# Shaping a nanobody against an FeS cluster biogenesis protein

The target is an FeS cluster biogenesis domain-containing protein from Eubacteriales, possibly just one domain of it. The site spans several strands, a helical stretch and nearby loop residues.

Target sequence: MSIELTQAAKDQLDKMLSDDRYMRIALNKTGCCNFTLDFYVDRMRSKDELIDVDGYGFLISELEKPILDSVVKIDYGRKGIFKDFRAVMR

Starting nanobody, numbered sequentially rather than by an antibody scheme: QVQLVESGGGLVQPGGSLRLSCAASGSISIIIYMGWYRQAPGEQRESVASMTFTGNTNYADSVKGRFTISRDNAKNTVALQMNSLKPEDTAVYYCHALLLSSSNFTLYWGQGTQVTVSS

Structure prediction before any mutation:
Amino acid sequence: MSIELTQAAKDQLDKMLSDDRYMRIALNKTGCCNFTLDFYVDRMRSKDELIDVDGYGFLISELEKPILDSVVKIDYGRKGIFKDFRAVMR
Amino acid sequence: QVQLVESGGGLVQPGGSLRLSCAASGSISIIIYMGWYRQAPGEQRESVASMTFTGNTNYADSVKGRFTISRDNAKNTVALQMNSLKPEDTAVYYCHALLLSSSNFTLYWGQGTQVTVSS
């Protein structure tokens, strides 16, 4: 799988990650029937897959695998009144 | 517009078999998982079987060994082979899927198909 990180994403990851900490990509439920793809720092758990994206470690479960197959790049930028990571899809 | 369309329900004698099918159609980018729930009259909906993108399956204890969920070749279709059917399996069976359509990850449900196991 060939996902690129923008420079903005790399700069932010350099600030956030440390030893034994990785960026998790997770589908989280936000209502009765809706989900969002969230990015947050986490430790590796037993059922996680650790993937390398442009030299950075990301954690996913089996649920996110088909999503990552469709991701072209991961960016970091404006999201409402905050900045956050986002996946750019094919 | 995403639609889940079930087929294969009907009336069958105890000990018989049925095969349910569910096809997802519409503007679908990614399917995360598909599966089956059922609801008998006066009961809450319960999970029966599901399959993730990677092929991992889950079954309710009450159907293990009798029901098999499978995915059709490279299609947005899932099937439920139901063997050794019992009167307790009588219910409306609903297909469900978690998928990406447009920009939204959403759970979708079919309209249901009746399965009746009776002499």
């Amino acid at each position: 799988m060939s996902i690129e990180l923008t420079q903005a994403a790399k700069d932010q990851l350099d600030k956030m990650l440390s030893d034994d900490r990785y960026m998790r990509i997770a589908l989280n439920k936000t209502g009765c029937c809706n989900f969002t793809l969230d990015f947050y720092v986490d430790r590796m758990r037993s059922k996680d897959e650790l993937i390398d994206v442009d030299g950075y470690g990301f954690l996913i479960s089996e649920l996110e695998k088909p999503i990552l197959d469709s991701v072209v790049k991961i960016d970091y930028g404006r999201k409402g009144i905050f900045k956050d990571f986002r996946a750019v899809m094919r | 517009q995403v639609q889940l369309v079930e087929s294969g329900g009907g009336l069958v004698q105890p000990g018989g078999s049925l095969r349910l099918s569910c096809a997802a159609s519409g503007s679908i980018s990614i399917i995360i998982y598909m599966g089956w729930y059922r609801q008998a009259p006066g009961e809450q909906r319960e999970s029966v079987a599901s399959m993730t993108f990677t092929g991992n399956t889950n079954y309710a204890d009450s159907v293990k060994g009798r029901f098999t969920i499978s995915r059709d070749n490279a299609k947005n279709t899932v099937a439920l082979q139901m063997n050794s059917l019992k009167p307790e399996d009588t219910a409306v069976y609903y297909c469900h899927a978690l998928l990406l359509s447009s920009s939204n990850f959403t759970l979708y449900w079919g309209q249901g198909t009746q399965v009746t196991v009776s002499s």

Every structure and binding outcome here is computed, not measured. Each variant edits the nanobody and is compared with the current lead, initially the starting design.

## 1. L98F/N104Y

Q: In the binder's CDR3, Leu98 rests against target Phe35, while Asn104 has no steady partner. With L98F/N104Y, is the binder predicted to hold on more firmly?

A: Yes, more firmly, and this becomes the current lead. The pose shifts: Phe98 reaches target Leu27, Phe35 and Ile67, and Tyr104 lies against target Asn34 and Thr36. Binder Phe105 trades target Leu27 for Met89. The larger rings probably cover more surface, though neither is tested alone.

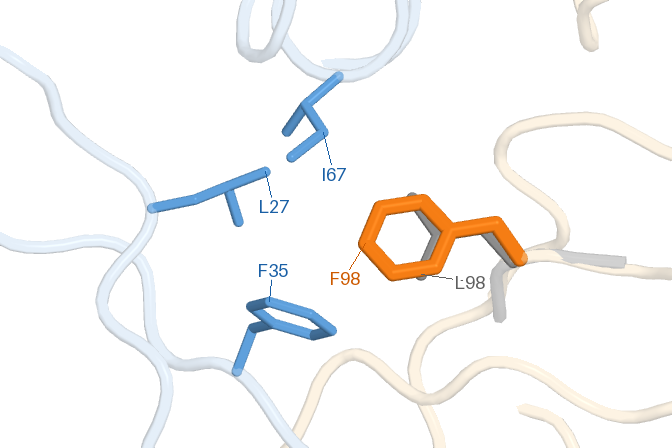
L98F beside Leu27, Phe35 and Ile67, with the old binder laid onto the new pose, the old side chain gray, the new orange and target residues blue. Dashes in these pictures mark polar contacts in a single prediction; only those that persist from model to model count as bonds in the text.

## 2. I32Y/Y104G

Q: CDR1's Ile32 contacts target Pro66 and Ile67, and Tyr104 covers target Asn34 and Thr36. Is I32Y/Y104G predicted to be beneficial, detrimental or neutral?

A: Strongly detrimental. No reliable pose emerges. Tyrosine may crowd a snug hydrophobic contact, while glycine removes a ring from the interface.

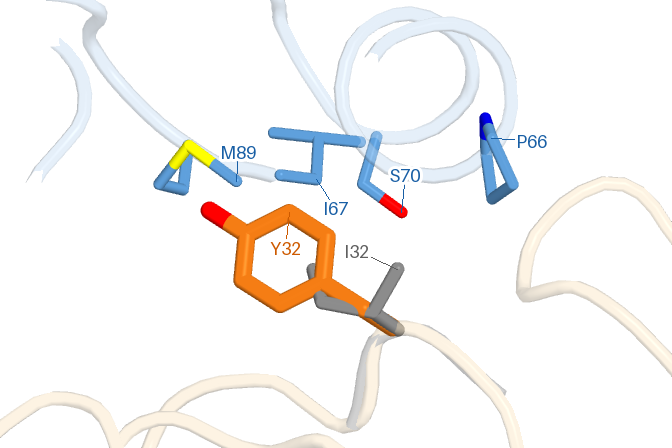
I32Y laid onto the earlier pose, near target Pro66 and Ile67.

## 3. N56R/L100N

Q: CDR2's Asn56 hydrogen-bonds to target Asp69, and CDR3's Leu100 grazes target Met89. Does N56R/L100N hurt predicted binding?

A: Yes, badly, leaving the binder's placement uncertain. Arginine might seem a natural partner for aspartate, but it may be too long here. Asn100 could also be responsible.

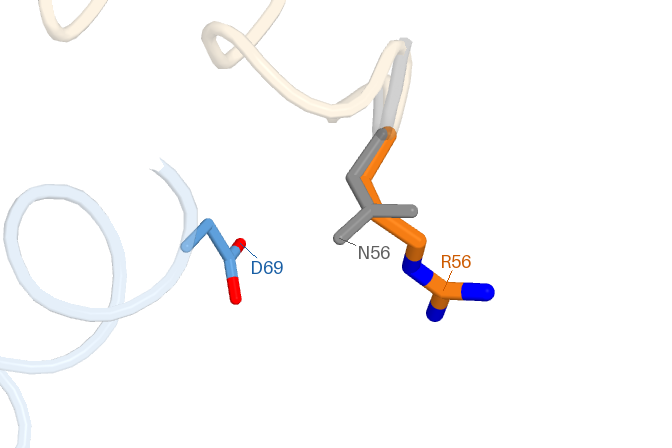
N56R laid onto the earlier pose, near target Asp69.

## 4. S103D/Y104I

Q: CDR3's Ser103 brushes target Thr36, while Tyr104 meets target Asn34 and Thr36. Does S103D/Y104I give tighter, looser or the same modelled binding?

A: Much looser, with no dependable pose. Aspartate may be costly to bury, and branched isoleucine may substitute poorly for a flat ring.

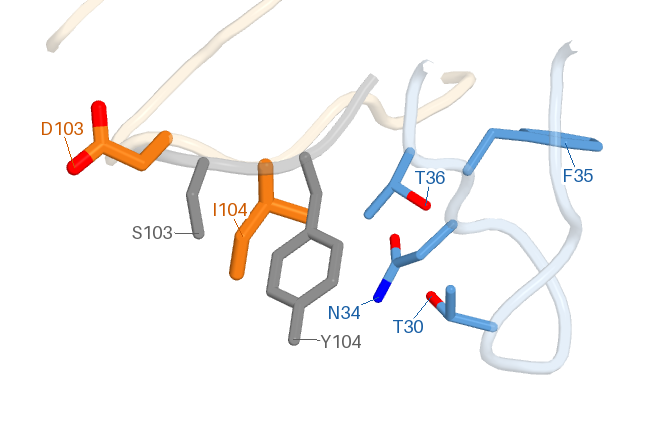
S103D/Y104I laid onto the earlier pose, near target Asn34 and Thr36.

## 5. I30L/T106R

Q: CDR1's Ile30 touches target Met89 and Arg90. CDR3's Thr106 touches target Cys33 and hydrogen-bonds to Asn34. Would I30L/T106R be expected to grip more firmly?

A: No, less firmly. Leu30 keeps only target Met89, and Arg106 bonds to target Asn34 but leaves Cys33. Either lost contact could explain the decline.

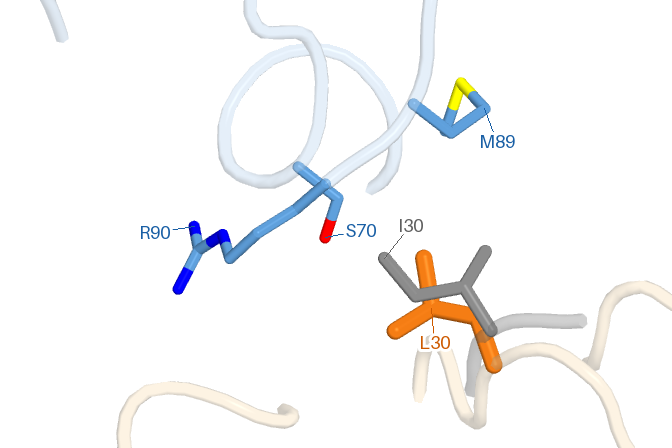
I30L near target Ser70, Met89 and Arg90.

## 6. F53Y/F105W

Q: CDR2's Phe53 leans on target Arg90. CDR3's Phe105 pairs its backbone with target Phe35 and nestles among Phe35, Ile67 and Met89. Which predicted label fits F53Y/F105W: beneficial, detrimental or neutral?

A: Severely detrimental, and the pose is unresolved. Tryptophan may overfill its space, although the added hydroxyl at 53 is not tested separately.

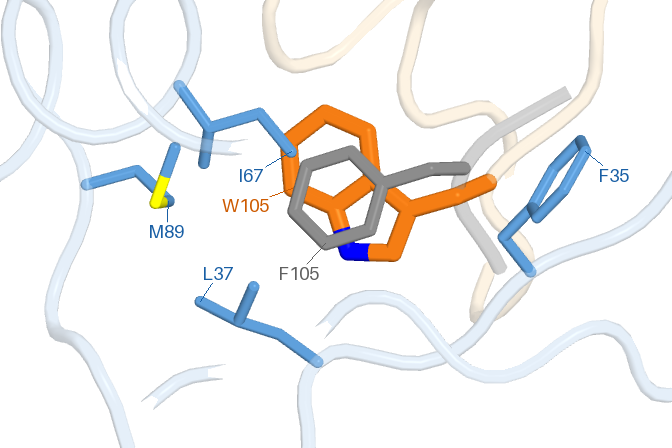
F105W laid onto the earlier pose, among target Phe35, Leu37, Ile67 and Met89.

## 7. I32R/T52P

Q: Ile32 and CDR2's Thr52 both contact target Pro66, and Ile32 also meets Ile67. Does I32R/T52P harm computed binding?

A: Yes, greatly, and no trustworthy arrangement appears. Arginine brings charge to a hydrophobic surface, and proline may distort CDR2.

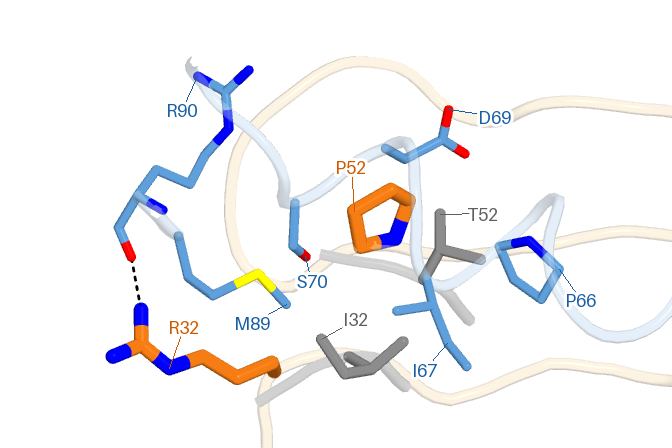
I32R/T52P near target Pro66, Ile67 and Asp69.

## 8. T52S/S103N

Q: Thr52 sits against target Pro66, and Ser103 skims target Thr36. What is the predicted verdict on T52S/S103N: tighter, looser or the same?

A: Far looser, without a credible pose. Threonine's methyl group may support the contact with target Pro66, but the contacts do not explain so large a drop from such modest edits.

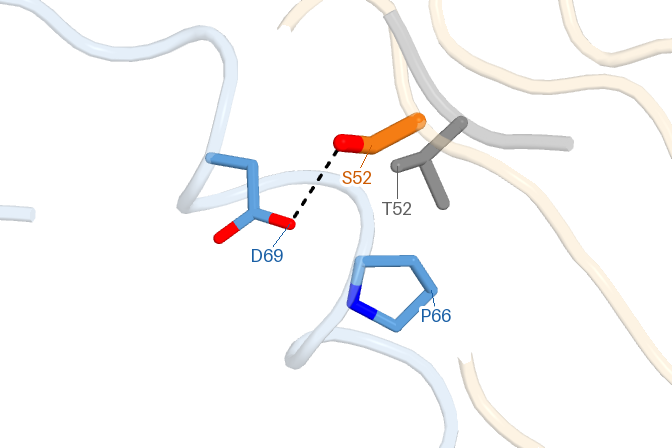
T52S near target Pro66 and Asp69.

## 9. F53Y/S102G

Q: Phe53 contacts target Arg90, while CDR3's Ser102 has no lasting partner. With F53Y/S102G, is a firmer hold predicted?

A: Yes, and this becomes the current lead. Tyr53 still meets target Arg90 and Gly102 makes no steady contact, so contacts do not explain the gain. Glycine may ease the loop's turn. Tyr53 appears acceptable, pointing to tryptophan as the problem in variant 6.

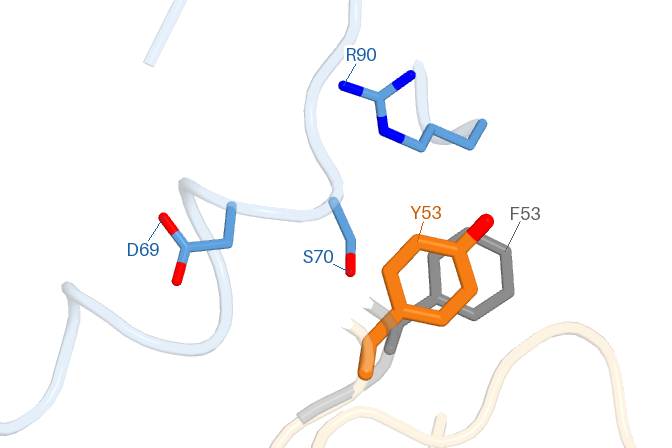
F53Y near target Asp69, Ser70 and Arg90.

## 10. T54R/F105Y

Q: CDR2's Thr54 touches target Asp69, and Phe105 sits among target Phe35, Ile67 and Met89. Is T54R/F105Y modelled as beneficial, detrimental or neutral?

A: Detrimental. Arg54 hydrogen-bonds to target Asp69's backbone but approaches the like charge of Arg90. Tyr105 keeps the backbone pairing and lies among target Leu27, Leu37, Ile67 and Met89. Repulsion, or a hydroxyl in oily surroundings, may outweigh the added contacts.

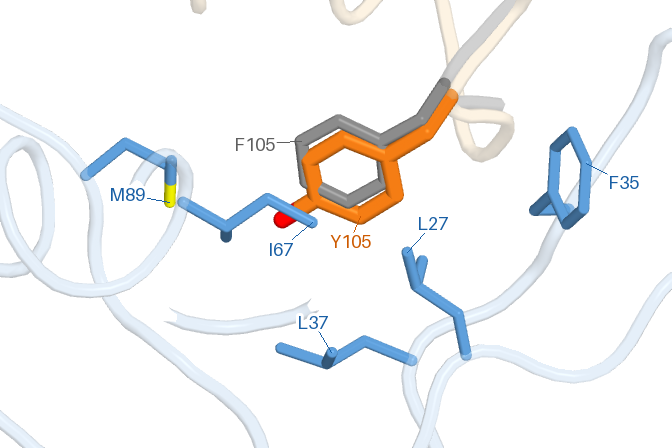
F105Y among target Leu27, Phe35, Leu37, Ile67 and Met89.

## 11. F105Y/L107A

Q: Phe105 and its CDR3 neighbor Leu107 both touch target Phe35, and their backbones bond to target Phe35 and Cys33 respectively. Does F105Y/L107A hurt predicted binding?

A: Yes, severely, and the pose becomes unreliable. Alanine probably uncovers target Phe35, compounding any cost of Tyr105.

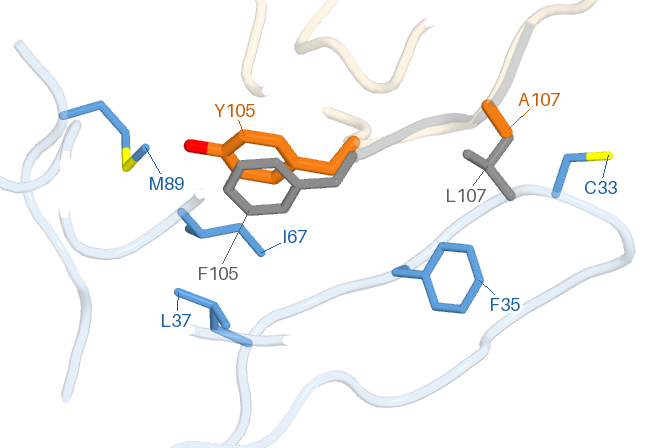
F105Y/L107A laid onto the earlier pose, near target Cys33, Phe35 and Ile67.

## 12. Y104I/F105L

Q: Tyr104 covers target Asn34 and Thr36, and Phe105 reaches target Phe35, Ile67 and Met89. Should Y104I/F105L bind tighter, looser or the same in the model?

A: Much looser. Ile104 keeps only target Asn34, Leu105 keeps only target Phe35, and binder Leu107 loses its contact with Phe35. The backbone pairing at 105 survives and CDR2 gains hydrogen bonds to target Asp69, but these apparently cannot replace the rings' coverage.

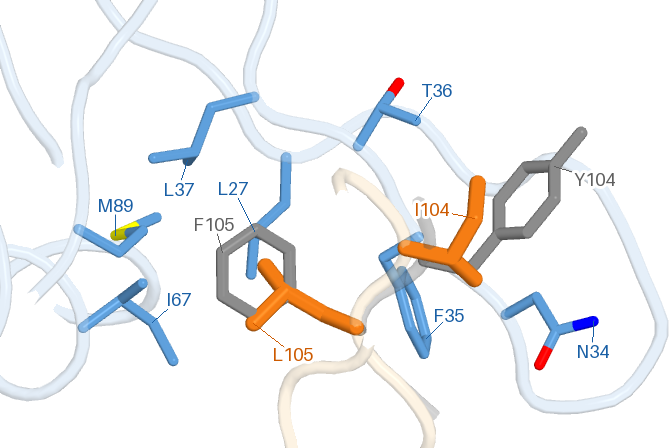
Y104I/F105L near target Asn34, Phe35, Thr36, Ile67 and Met89.

## 13. I30D/Y104E

Q: Ile30 now only grazes target Ser70, Met89 and Arg90, while Tyr104 lies over target Asn34 and Thr36. Would I30D/Y104E be predicted to hold more firmly?

A: No, far less firmly, with no convincing pose. Any attraction to target Arg90 seems insufficient to pay for adding carboxylates and removing the ring.

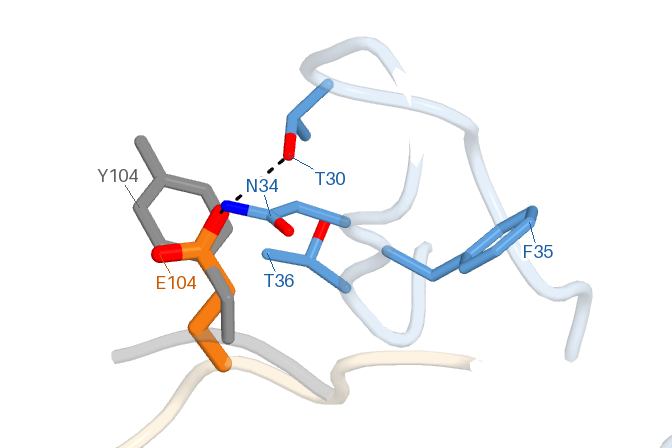
Y104E near target Thr30, Asn34, Phe35 and Thr36.

## 14. L100G/S103N

Q: Leu100 lightly touches target Met89, as Ser103 does target Thr36. Is the prediction for L100G/S103N beneficial, detrimental or neutral?

A: Beneficial, giving a new current lead. Asn103 pairs backbones with target Leu37, hydrogen-bonds to the backbone of Leu37, Phe85 and Ala87, and rests against Leu37 and Arg86. Gly100 has no steady partner, and Tyr104 loses target Asn34. S103N also appears in the much weaker variant 8, so it may need the nearby glycines, or T52S may have masked its value.

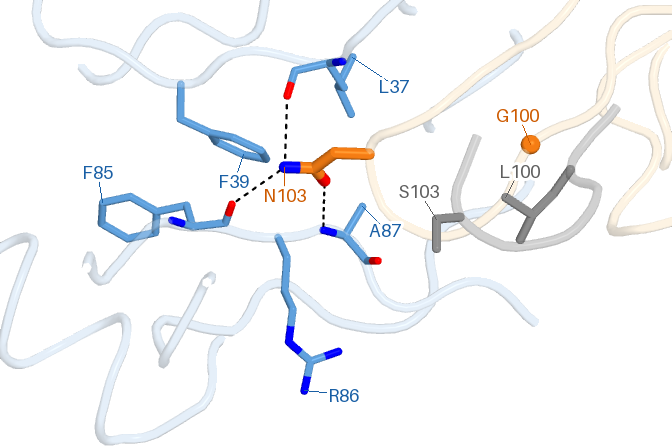
L100G/S103N near target Leu37, Phe85, Arg86 and Ala87, with the old binder laid onto the new pose.

## 15. Y33L/T106H

Q: CDR1's Tyr33 just reaches target Pro66, and Thr106 hydrogen-bonds to target Asn34. Does Y33L/T106H hurt modelled binding?

A: No, it helps, and this becomes the current lead. Leu33 settles against target Pro66. His106 keeps the bond to target Asn34, touches Cys33 and bonds to its backbone. Binder Tyr104 gains a hydrogen bond to target Lys79, while Phe105 loses contact with target Leu37. Both new side chains plausibly fit more closely.

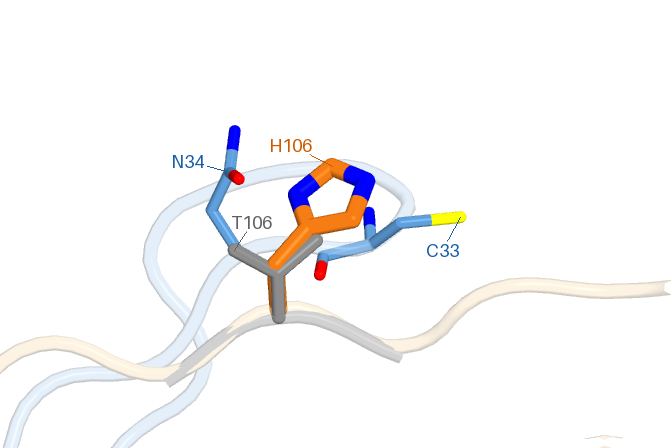
T106H beside target Cys33 and Asn34.

## 16. L99I/S101E

Q: Neither Leu99 nor Ser101 in CDR3 steadily touches the target. Is predicted binding with L99I/S101E tighter, looser or the same?

A: About the same, so the current lead stays. Ile99 remains without a partner and Glu101 only brushes target Met89, probably too little to matter.

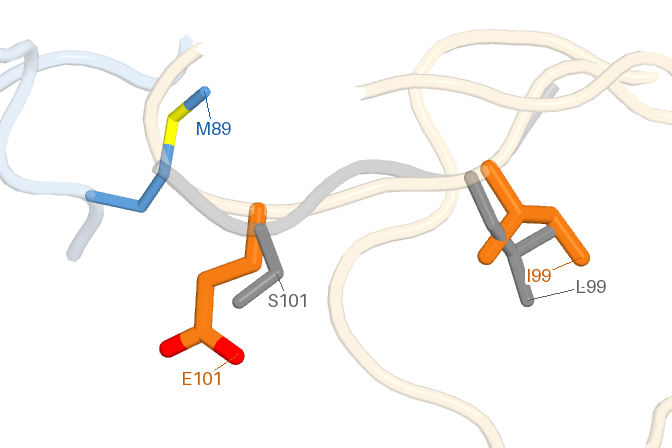
L99I/S101E near target Met89.

## What this target wants

The best design is variant 15, carrying Y33L/F53Y/L98F/L100G/S102G/S103N/N104Y/T106H. Its predicted binding is far better than the start's, and its interface is modelled with confidence.

Final sequence: QVQLVESGGGLVQPGGSLRLSCAASGSISIIILMGWYRQAPGEQRESVASMTYTGNTNYADSVKGRFTISRDNAKNTVALQMNSLKPEDTAVYYCHAFLGSGNYFHLYWGQGTQVTVSS

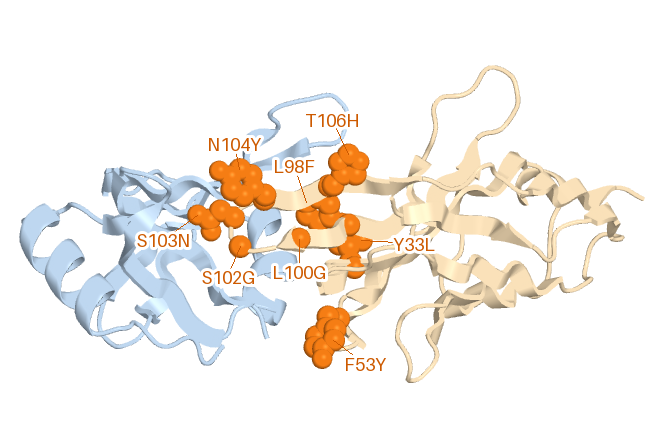
The final complex, with the target pale blue, the binder pale orange and the changed side chains as orange spheres.

Because edits come in pairs, individual preferences remain inferences. The predictions favor a CDR3 whose backbone at 103, 105 and 107 pairs with target Leu37, Phe35 and Cys33. They favor phenylalanine at 98 and 105 for the hydrophobic patch around target Phe35 and Ile67, tyrosine at 104 and leucine at 107. Asn103 and His106 supply hydrogen bonds, with glycines at 100 and 102 perhaps easing the fit.

On the helical side, they favor binder Ile32, Leu33 and Thr52 around target Pro66, and short, neutral Thr54 and Asn56 at target Asp69. Binder Ile30 meets target Met89, and a ring at 53 meets target Arg90.

They argue against removing the ring at 104, replacing Phe105 or Thr52, and placing charge in the interface: every variant that adds charge at a contacting position is predicted to bind less well.